Point mutations in a nanobody against a ribosomal subunit interface protein

The target is the ribosomal subunit interface protein from the Parcubacteria group: MKFIIRSSDVKISEDLKDYTEKRIAKLEKFLENVDPDLIEVLVEFARVVGGQKQGEIFEAHINLKIPGKFFRSEVKNENLFSLIDDAKEELEEEIRKFKTKKETLFRRGARSIKKLYGISPLARFRKNK

The starting nanobody, numbered sequentially along the chain, is: EVQLVESGGGLVQPGGSLRLSCTTSTSILSLYFMGWYRQAPGKQRELVASILRNGAIFYADSMKGRFTISRDNARNTVFLEMNNLTTEDTAVYYCNANRRIRRGYHDSYWGQGTQVTVSS

Backbone model:
């Protein structure tokens, strides 16, 4: 994975950078058909206006890009390190939805081709089903 | 549903030490992000230290080297050891337990706080 981690108003400590890279890199196992060198991650930290007695609230915007698709997470928390865990969970959810949708469209496409051309199941059917 | 109770605050001289405790009502320490926060008069609440679900520990830069967070899961307790205290450390110290439930929704629980006063 290639990381770009930036902010205009939050100090990016070595601890935060290292944690971000380690946690987000664990998403590679859900992208097993993608060369890890083709996975690009942009992380942007910012402060949210804190007029409340609860103190500072932070946000993270994370874009994970692969060939032909990107996944985005936008998370808010009072703790910068917790943002990374929250974002990982959201990105994982988005990746799972993408994989499920891809599987659904593949099945619908196969049925649609069969119906459109009047091809018998034996004539056009993929033997992998 | 989760209750947090801080203790161990009090009056201490500059250069002194204190140990704060945060006891949880149930066995949650491996499920929640645990943190210590403090709020001085007229200031916003600020992070002091965190211990994450996976055991990773992080400190605010100004507390690094002086403060130590730890946990004892068997006693449902998170600790903050504070050393070399100065008058600038005077605040109410709060324990927080936090976790994500789903997109846009968090469980977040706060204790009532314990007062720490550093005065000569």
């Amino acid at each position: 994975m290639k990381f770009i981690i930036r902010s205009s108003d939050v100090k990016i400590s070595e601890d935060l950078k290292d944690y971000t890279e380690k946690r987000i890199a664990k998403l590679e196992k859900f992208l097993e058909n993608v060369d890890p060198d083709l996975i690009e991650v942009l992380v942007e930290f910012a402060r949210v206006v804190g007029g409340q007695k609860q103190g500072e609230i932070f946000e993270a915007h994370i874009n994970l890009k692969i060939p032909g698709k990107f996944f985005r997470s936008e998370v808010k928390n009072e703790n910068l390190f917790s943002l990374i865990d929250d974002a990982k969970e959201e990105l994982e959810e988005e990746i799972r939805k993408f994989k499920t949708k891809k599987e659904t469209l593949f099945r619908r496409g196969a049925r649609s081709i069969k119906k459109l051309y009047g091809i018998s199941p034996l004539a056009r059917f993929r033997k992998n089903k | 549903e989760v209750q947090l109770v801080e203790s161990g605050g009090g009056l201490v001289q500059p250069g002194g030490s204190l140990r704060l405790s945060c006891t949880t009502s149930t066995s949650i320490l491996s499920l929640y992000f645990m943190g210590w926060y403090r709020q001085a008069p007229g200031k916003q609440r600020e992070l002091v230290a965190s211990i994450l679900r996976n055991g990773a520990i992080f400190y605010a830069d100004s507390m690094k080297g002086r403060f130590t967070i730890s946990r004892d899961n068997a006693r449902n307790t998170v600790f903050l050891e504070m050393n070399n205290l100065t008058t600038e450390d005077t605040a109410v110290y709060y324990c927080n337990a936090n976790r994500r439930i789903r997109r846009g929704y968090h469980d977040s629980y706060w204790g009532q706080g314990t007062q720490v006063t550093v005065s000569s």

All structures and outcomes here are computed predictions, and none has been checked by experiment.

1. N54F replaces a small polar side chain in the nanobody's CDR2 with an aromatic ring. The parent, which for now is the starting sequence, cannot be placed reliably on the target, so N54 has no assignable partner. The mutant is inferior by the score. Its placement is also uncertain, which leaves no contacts to explain the loss, and N54 stays.

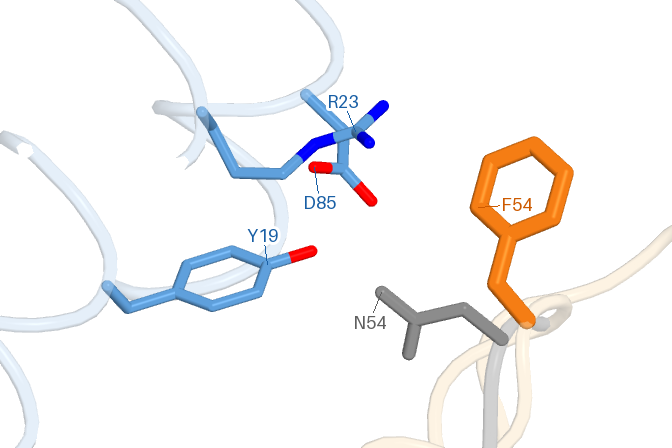
N54F with target residues Y19, R23 and D85, showing the old side chain in gray, the new one in orange and the target's residues in blue. The close-ups each come from a single predicted structure, whose polar contacts are dashed; a bond that most other predictions lack is treated as absent in the text.

2. R103S removes a long, positively charged side chain from CDR3, where the arginine's contacts are likewise undefined. By the score this is inferior to the parent. No dependable binding mode appears. One guess is that a target with so many acidic residues favors keeping the charge.

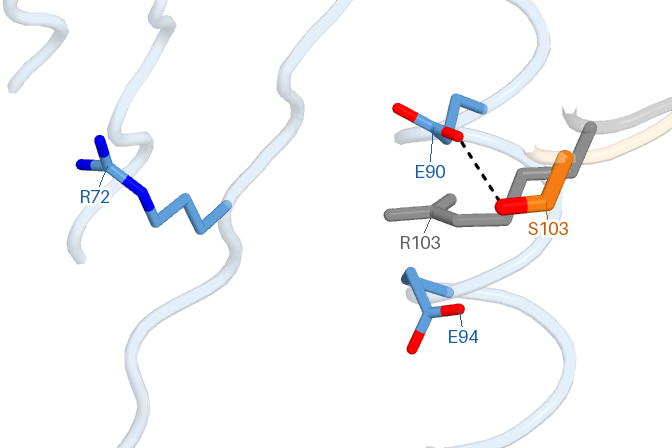
R103S shown with target residues R72, E90 and E94.

3. N54E puts a negative charge in place of the CDR2 asparagine, which still has no defined neighbor on the target. The mutant comes out about level with the parent and is not kept. Since its position on the target remains unresolved, the tie says little about how glutamate would behave in a formed interface.

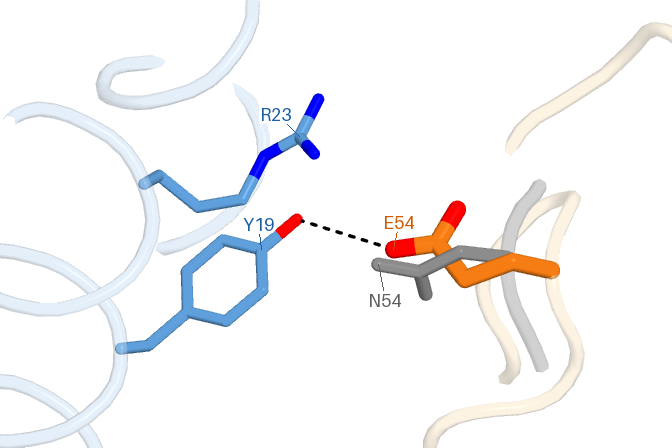
N54E alongside the target's Y19 and R23.

4. G104M adds a long hydrophobic side chain to a CDR3 glycine with no established contacts. The result is inferior by the score, and the docking stays ambiguous. Glycine allows backbone angles that other residues find costly, so the loop may need that freedom, though no contact supports the idea.

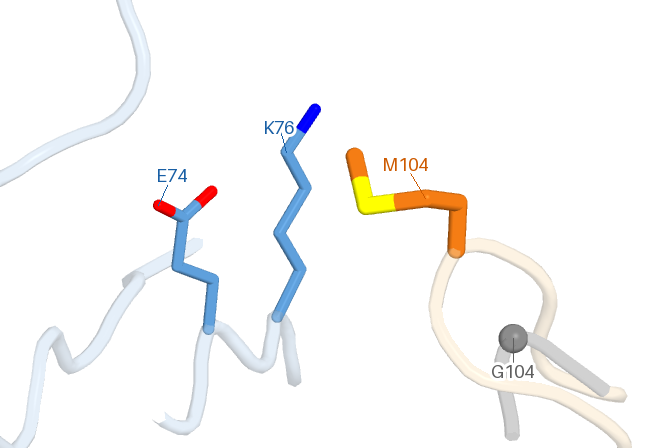
G104M with E74 and K76 of the target.

5. R100K keeps the positive charge at this CDR3 position but trades a guanidinium group for an amine. What R100 touches in the parent is unknown. The score is essentially unchanged, and the nanobody still has no settled orientation. The starting sequence remains the parent.

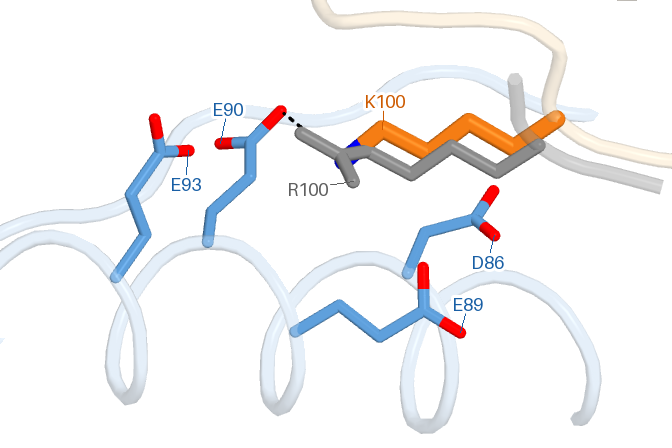
R100K and the target residues D86, E89, E90 and E93.

6. F33T exchanges a bulky CDR1 ring, whose contacts cannot be assigned, for a small side chain with a hydroxyl. The mutant is far superior by the score. The nanobody now takes up a defined position, with T33 hydrogen bonding to the target's S82. A plausible reading is that phenylalanine is too large and greasy for this polar patch, whereas threonine lets the surfaces approach and offers the serine a partner. F33T becomes the parent.

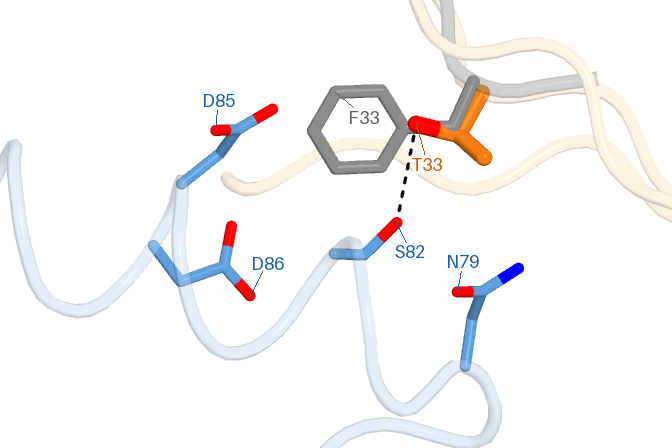
F33T shown with N79, S82, D85 and D86 on the target.

7. N98G deletes a CDR3 side chain that hydrogen bonds to the target's N77 and E78. This proves superior by the score. G98 itself only grazes target E78, but the nanobody's N96 now packs against that glutamate and hydrogen bonds to it, and the nanobody's H106 gains a hydrogen bond to it as well. The extra room or flexibility probably lets these neighbors engage E78, more than repaying the bonds given up. The parent is now F33T/N98G.

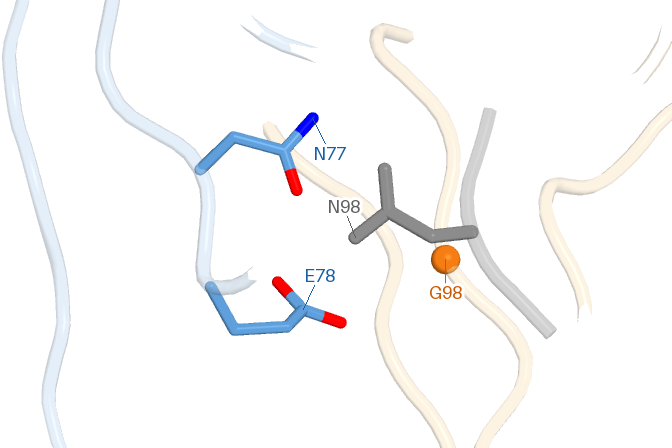
N98G beside target residues N77 and E78.

8. N54F is tried on the new parent, in which N54 hydrogen bonds to the target's Y19. The score puts the mutant in the inferior position. The phenylalanine lies against target R23 and D85, and it cannot make the bond to the tyrosine. Trading a matched polar contact for a nonpolar ring beside charged groups seems a poor exchange, and the asparagine is retained.

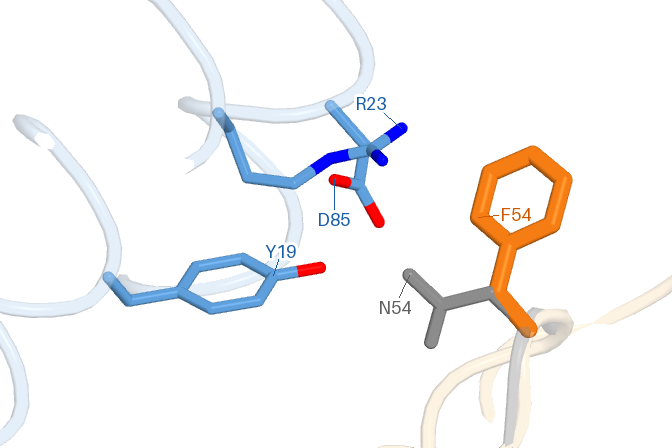
N54F on the F33T/N98G parent, with target residues Y19, R23 and D85.

9. A56K lengthens a CDR2 alanine that only brushes the target's Y19, and adds a positive charge. Mutant and parent are roughly equivalent by the score. The lysine makes the same marginal contact. Elsewhere, nanobody R45 gains a hydrogen bond to the backbone of target Q54, and nanobody R53 gains a salt bridge with target D86. These additions bring no clear benefit, a reminder that more contacts need not mean a better design, and A56 stays.

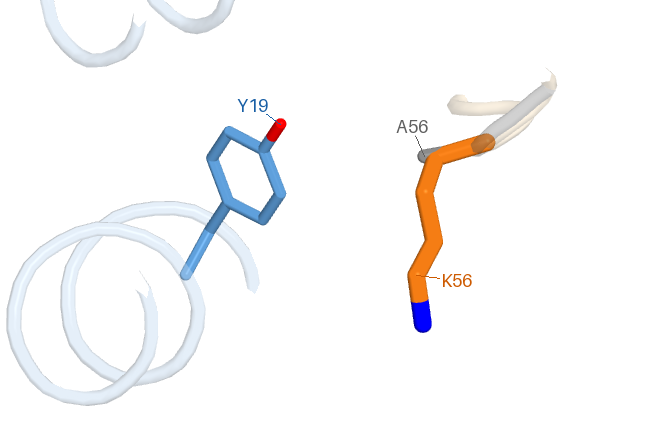
A56K next to the target's Y19.

10. S50Q places a longer amide side chain where a CDR2 serine hydrogen bonds to the target's N79. It is far inferior by the score, and the nanobody can no longer be placed with any certainty. Glutamine is well able to form hydrogen bonds, so size is the likelier problem: the serine may occupy a tight space where extra atoms push the two proteins apart.

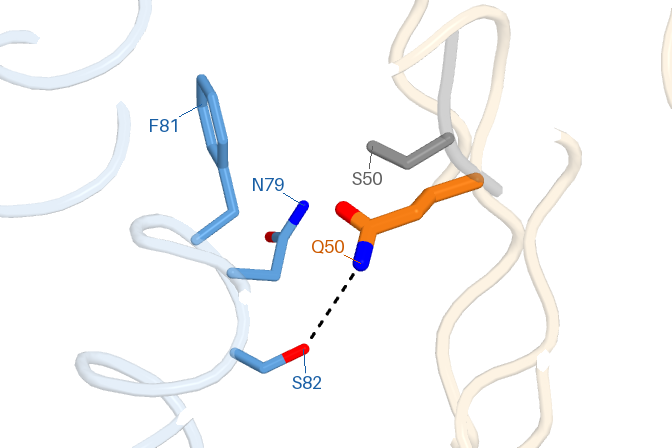
S50Q with target residues N79, F81 and S82.

11. F58L alters a CDR2 phenylalanine that rests against the target's D15, Y19 and F81, keeping the position hydrophobic. By the score the mutant is inferior by a wide margin. Leucine reaches only target F81, and a new hydrogen bond from nanobody R45 to the backbone of target Q54 does not rescue it. The lost packing may contribute, but a single substitution cannot establish that as the cause.

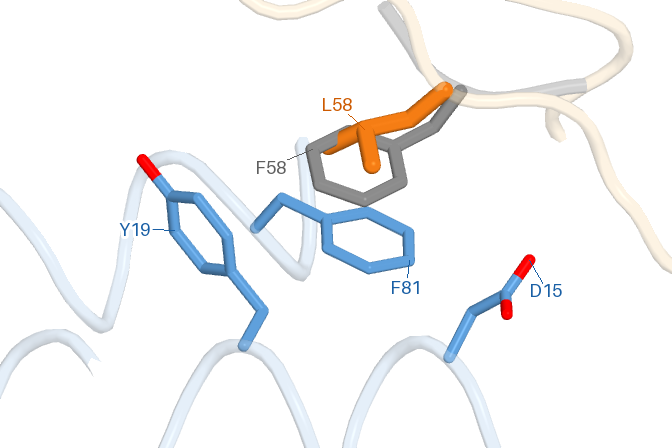
F58L shown with the target's D15, Y19 and F81.

12. F58M replaces the same ring, and its contacts with target D15, Y19 and F81, with a flexible sulfur-containing chain. The score is about the same as the parent's. Methionine lies against both target aromatics, Y19 and F81, and gives up D15. It can presumably bend to cover much of the surface that the ring covers. With nothing gained, F58 is kept.

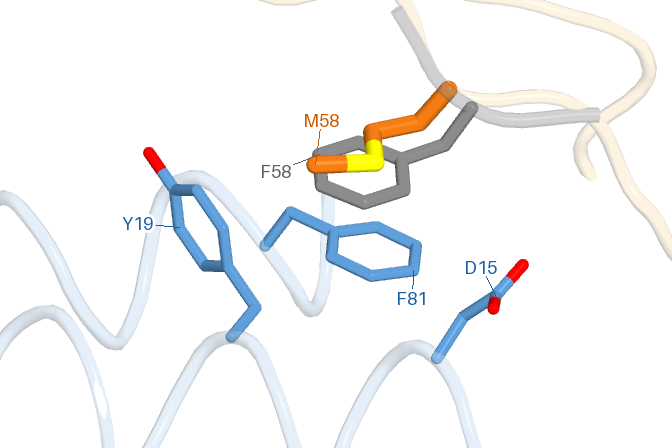
F58M with D15, Y19 and F81 of the target.

13. F58N puts a short polar amide where the ring meets target D15, Y19 and F81. This mutant is far inferior by the score. Asparagine retains only the contact with target F81, while nanobody A56 comes to rest against target Y19. The amide probably pays a price for shedding water beside an aromatic surface that gives it no hydrogen bond in return.

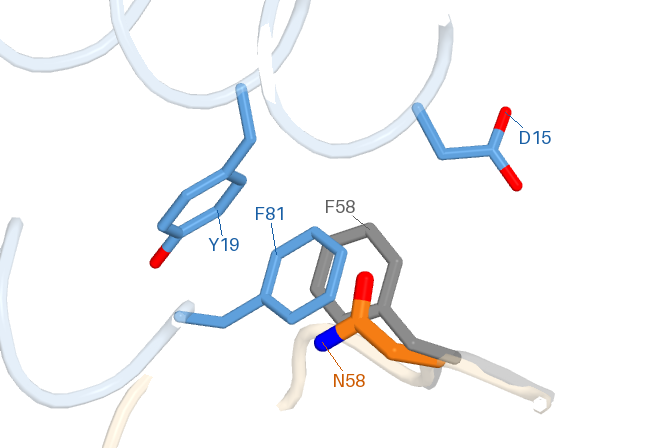
F58N alongside target residues D15, Y19 and F81.

14. F58D introduces a carboxylate in place of the phenylalanine that contacts target D15, Y19 and F81. The outcome is a far inferior score, and the predicted complex loses its defined arrangement. Burying a charge against aromatic rings is costly, and repulsion from target D15 could add to that. Both reasons are inferred from the parent's structure.

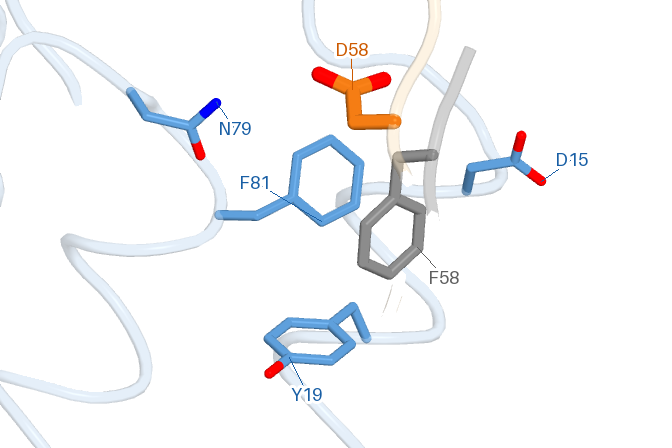
F58D and the target's D15, Y19, N79 and F81.

15. R53Y swaps a CDR2 arginine, which forms a salt bridge with the target's E89, for a neutral aromatic residue. The score hardly moves. Tyrosine leans on target D85 instead, so either the new packing offsets the lost ion pair or that pair contributes little in the first place. The parent keeps R53.

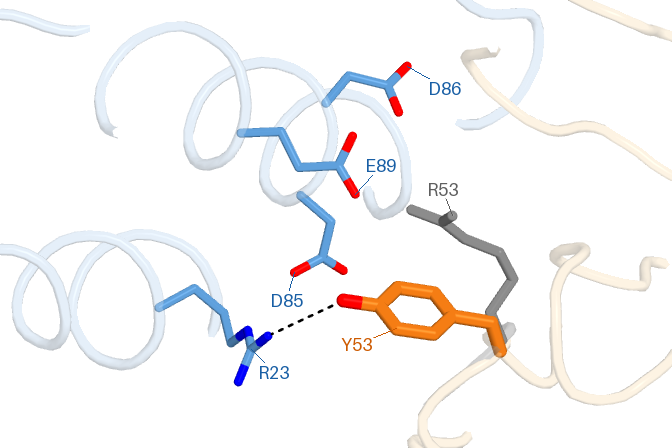
R53Y shown with target residues R23, D85, D86 and E89.

16. F58V substitutes a small, branched hydrophobic residue for the ring that spans target D15, Y19 and F81. By the score it is on a par with the parent, and it is not carried forward. Valine touches only target F81, just as leucine does, yet leucine fares far worse. The contacts do not explain the difference, and losing target D15 and Y19 cannot by itself account for the leucine result. Side-chain shape or backbone preference may matter.

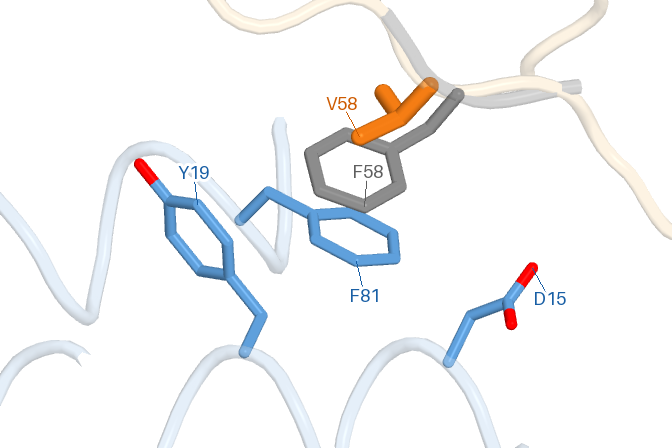
F58V beside D15, Y19 and F81 on the target.

17. L52Y enlarges a CDR2 leucine that nestles against the target's Y19 and F81. The mutant is far inferior by the score, and the nanobody shifts on the target. Y52 hydrogen bonds to target Y19 and R23 and lies along that arginine, while nanobody Y37 picks up contacts with target N79 and F81. However, the hydrogen bonds from nanobody T33, S50 and N54 to target S82, N79 and Y19, respectively, all disappear, and nanobody E46 ends up near the like-charged target D15. The tyrosine appears too large for the leucine's space, making its own contacts at the expense of the surrounding network.

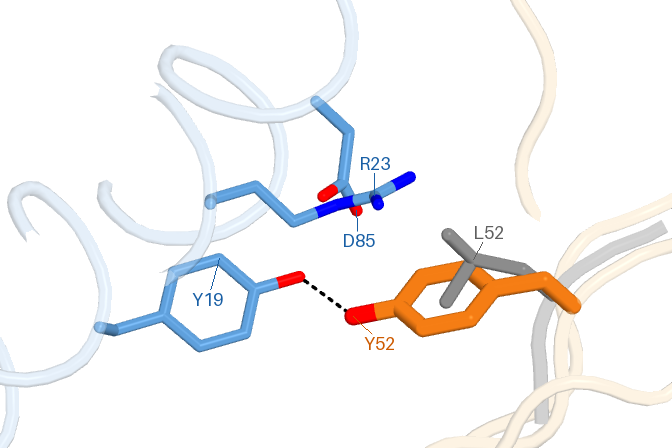
L52Y with target residues Y19, R23 and D85, the parent nanobody being overlaid on the mutant's pose.

18. L29F puts an aromatic ring at a CDR1 position where leucine has no consistent contact with the target. The mutant is superior by the score and becomes the parent. F29 makes no lasting contact either, but nanobody A56 now packs against target Y19, and nanobody T33 switches from hydrogen bonding with target S82 to packing against it. The effect is presumably indirect, perhaps through the way CDR1 sits against the rest of the nanobody.

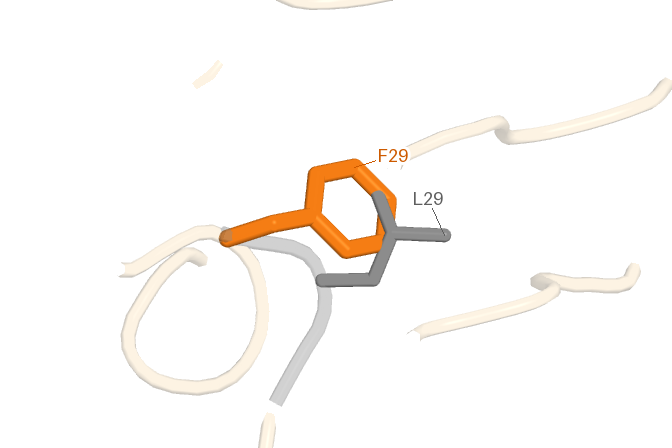
L29F, with no target residue near enough to be drawn.

The best design overall is L29F/F33T/N98G, which is far superior to the start by the score and has an interface predicted with moderate confidence. Its sequence is: EVQLVESGGGLVQPGGSLRLSCTTSTSIFSLYTMGWYRQAPGKQRELVASILRNGAIFYADSMKGRFTISRDNARNTVFLEMNNLTTEDTAVYYCNAGRRIRRGYHDSYWGQGTQVTVSS

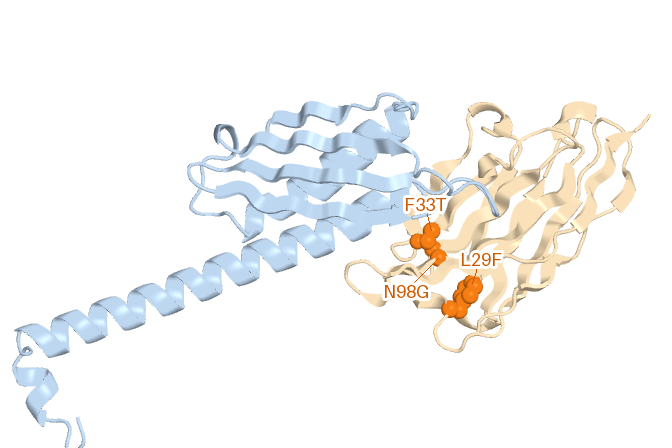
The whole final complex, with the target in pale blue, the nanobody in pale orange and the side chains that differ from the start as orange spheres.

Taken together, the predictions favor small side chains facing the target's N79 and S82. Threonine at nanobody position 33 gives the largest gain, and because its hydrogen bond is absent from the best design, its size may matter more than that bond. Nanobody S50 hydrogen bonds to target N79, and lengthening it to glutamine is heavily penalized.

At the target's Y19 and F81, the modelled interface favors hydrophobic residues of suitable shape. Nanobody L52 and F58 cover these rings, with A56 packing against the tyrosine and N54 hydrogen bonding to it. Position 58 accepts methionine or valine but not leucine, asparagine or aspartate, so hydrophobicity alone is not enough. Tyrosine at 52 and phenylalanine at 54 are both disfavored.

Around the target's E78, the predictions favor hydrogen-bonding groups. Nanobody N96, H106 and S108 all bond to it, H106 also reaches target N77, and framework Y37 bonds to the backbone of E78. Glycine at nanobody position 98 seems to make room for this arrangement.

The target's acidic helix is met by arginines. Nanobody R100 forms salt bridges with target E89, E90 and E93, nanobody R103 with target E90 and E94, and nanobody R53 with target E89. The evidence for needing each charge is thinner, since R53 can become tyrosine at no clear cost and the other two are mutated only before the nanobody has a defined position.

The predicted preference is therefore for a binder that is compact at 33 and 50, hydrophobic and well fitted at 52 and 58, polar around target E78 and positive along the acidic helix, with phenylalanine at 29 apparently helping from outside the interface. The changes to avoid are added bulk at 33, 50 or 52 and a short polar or acidic side chain at 58.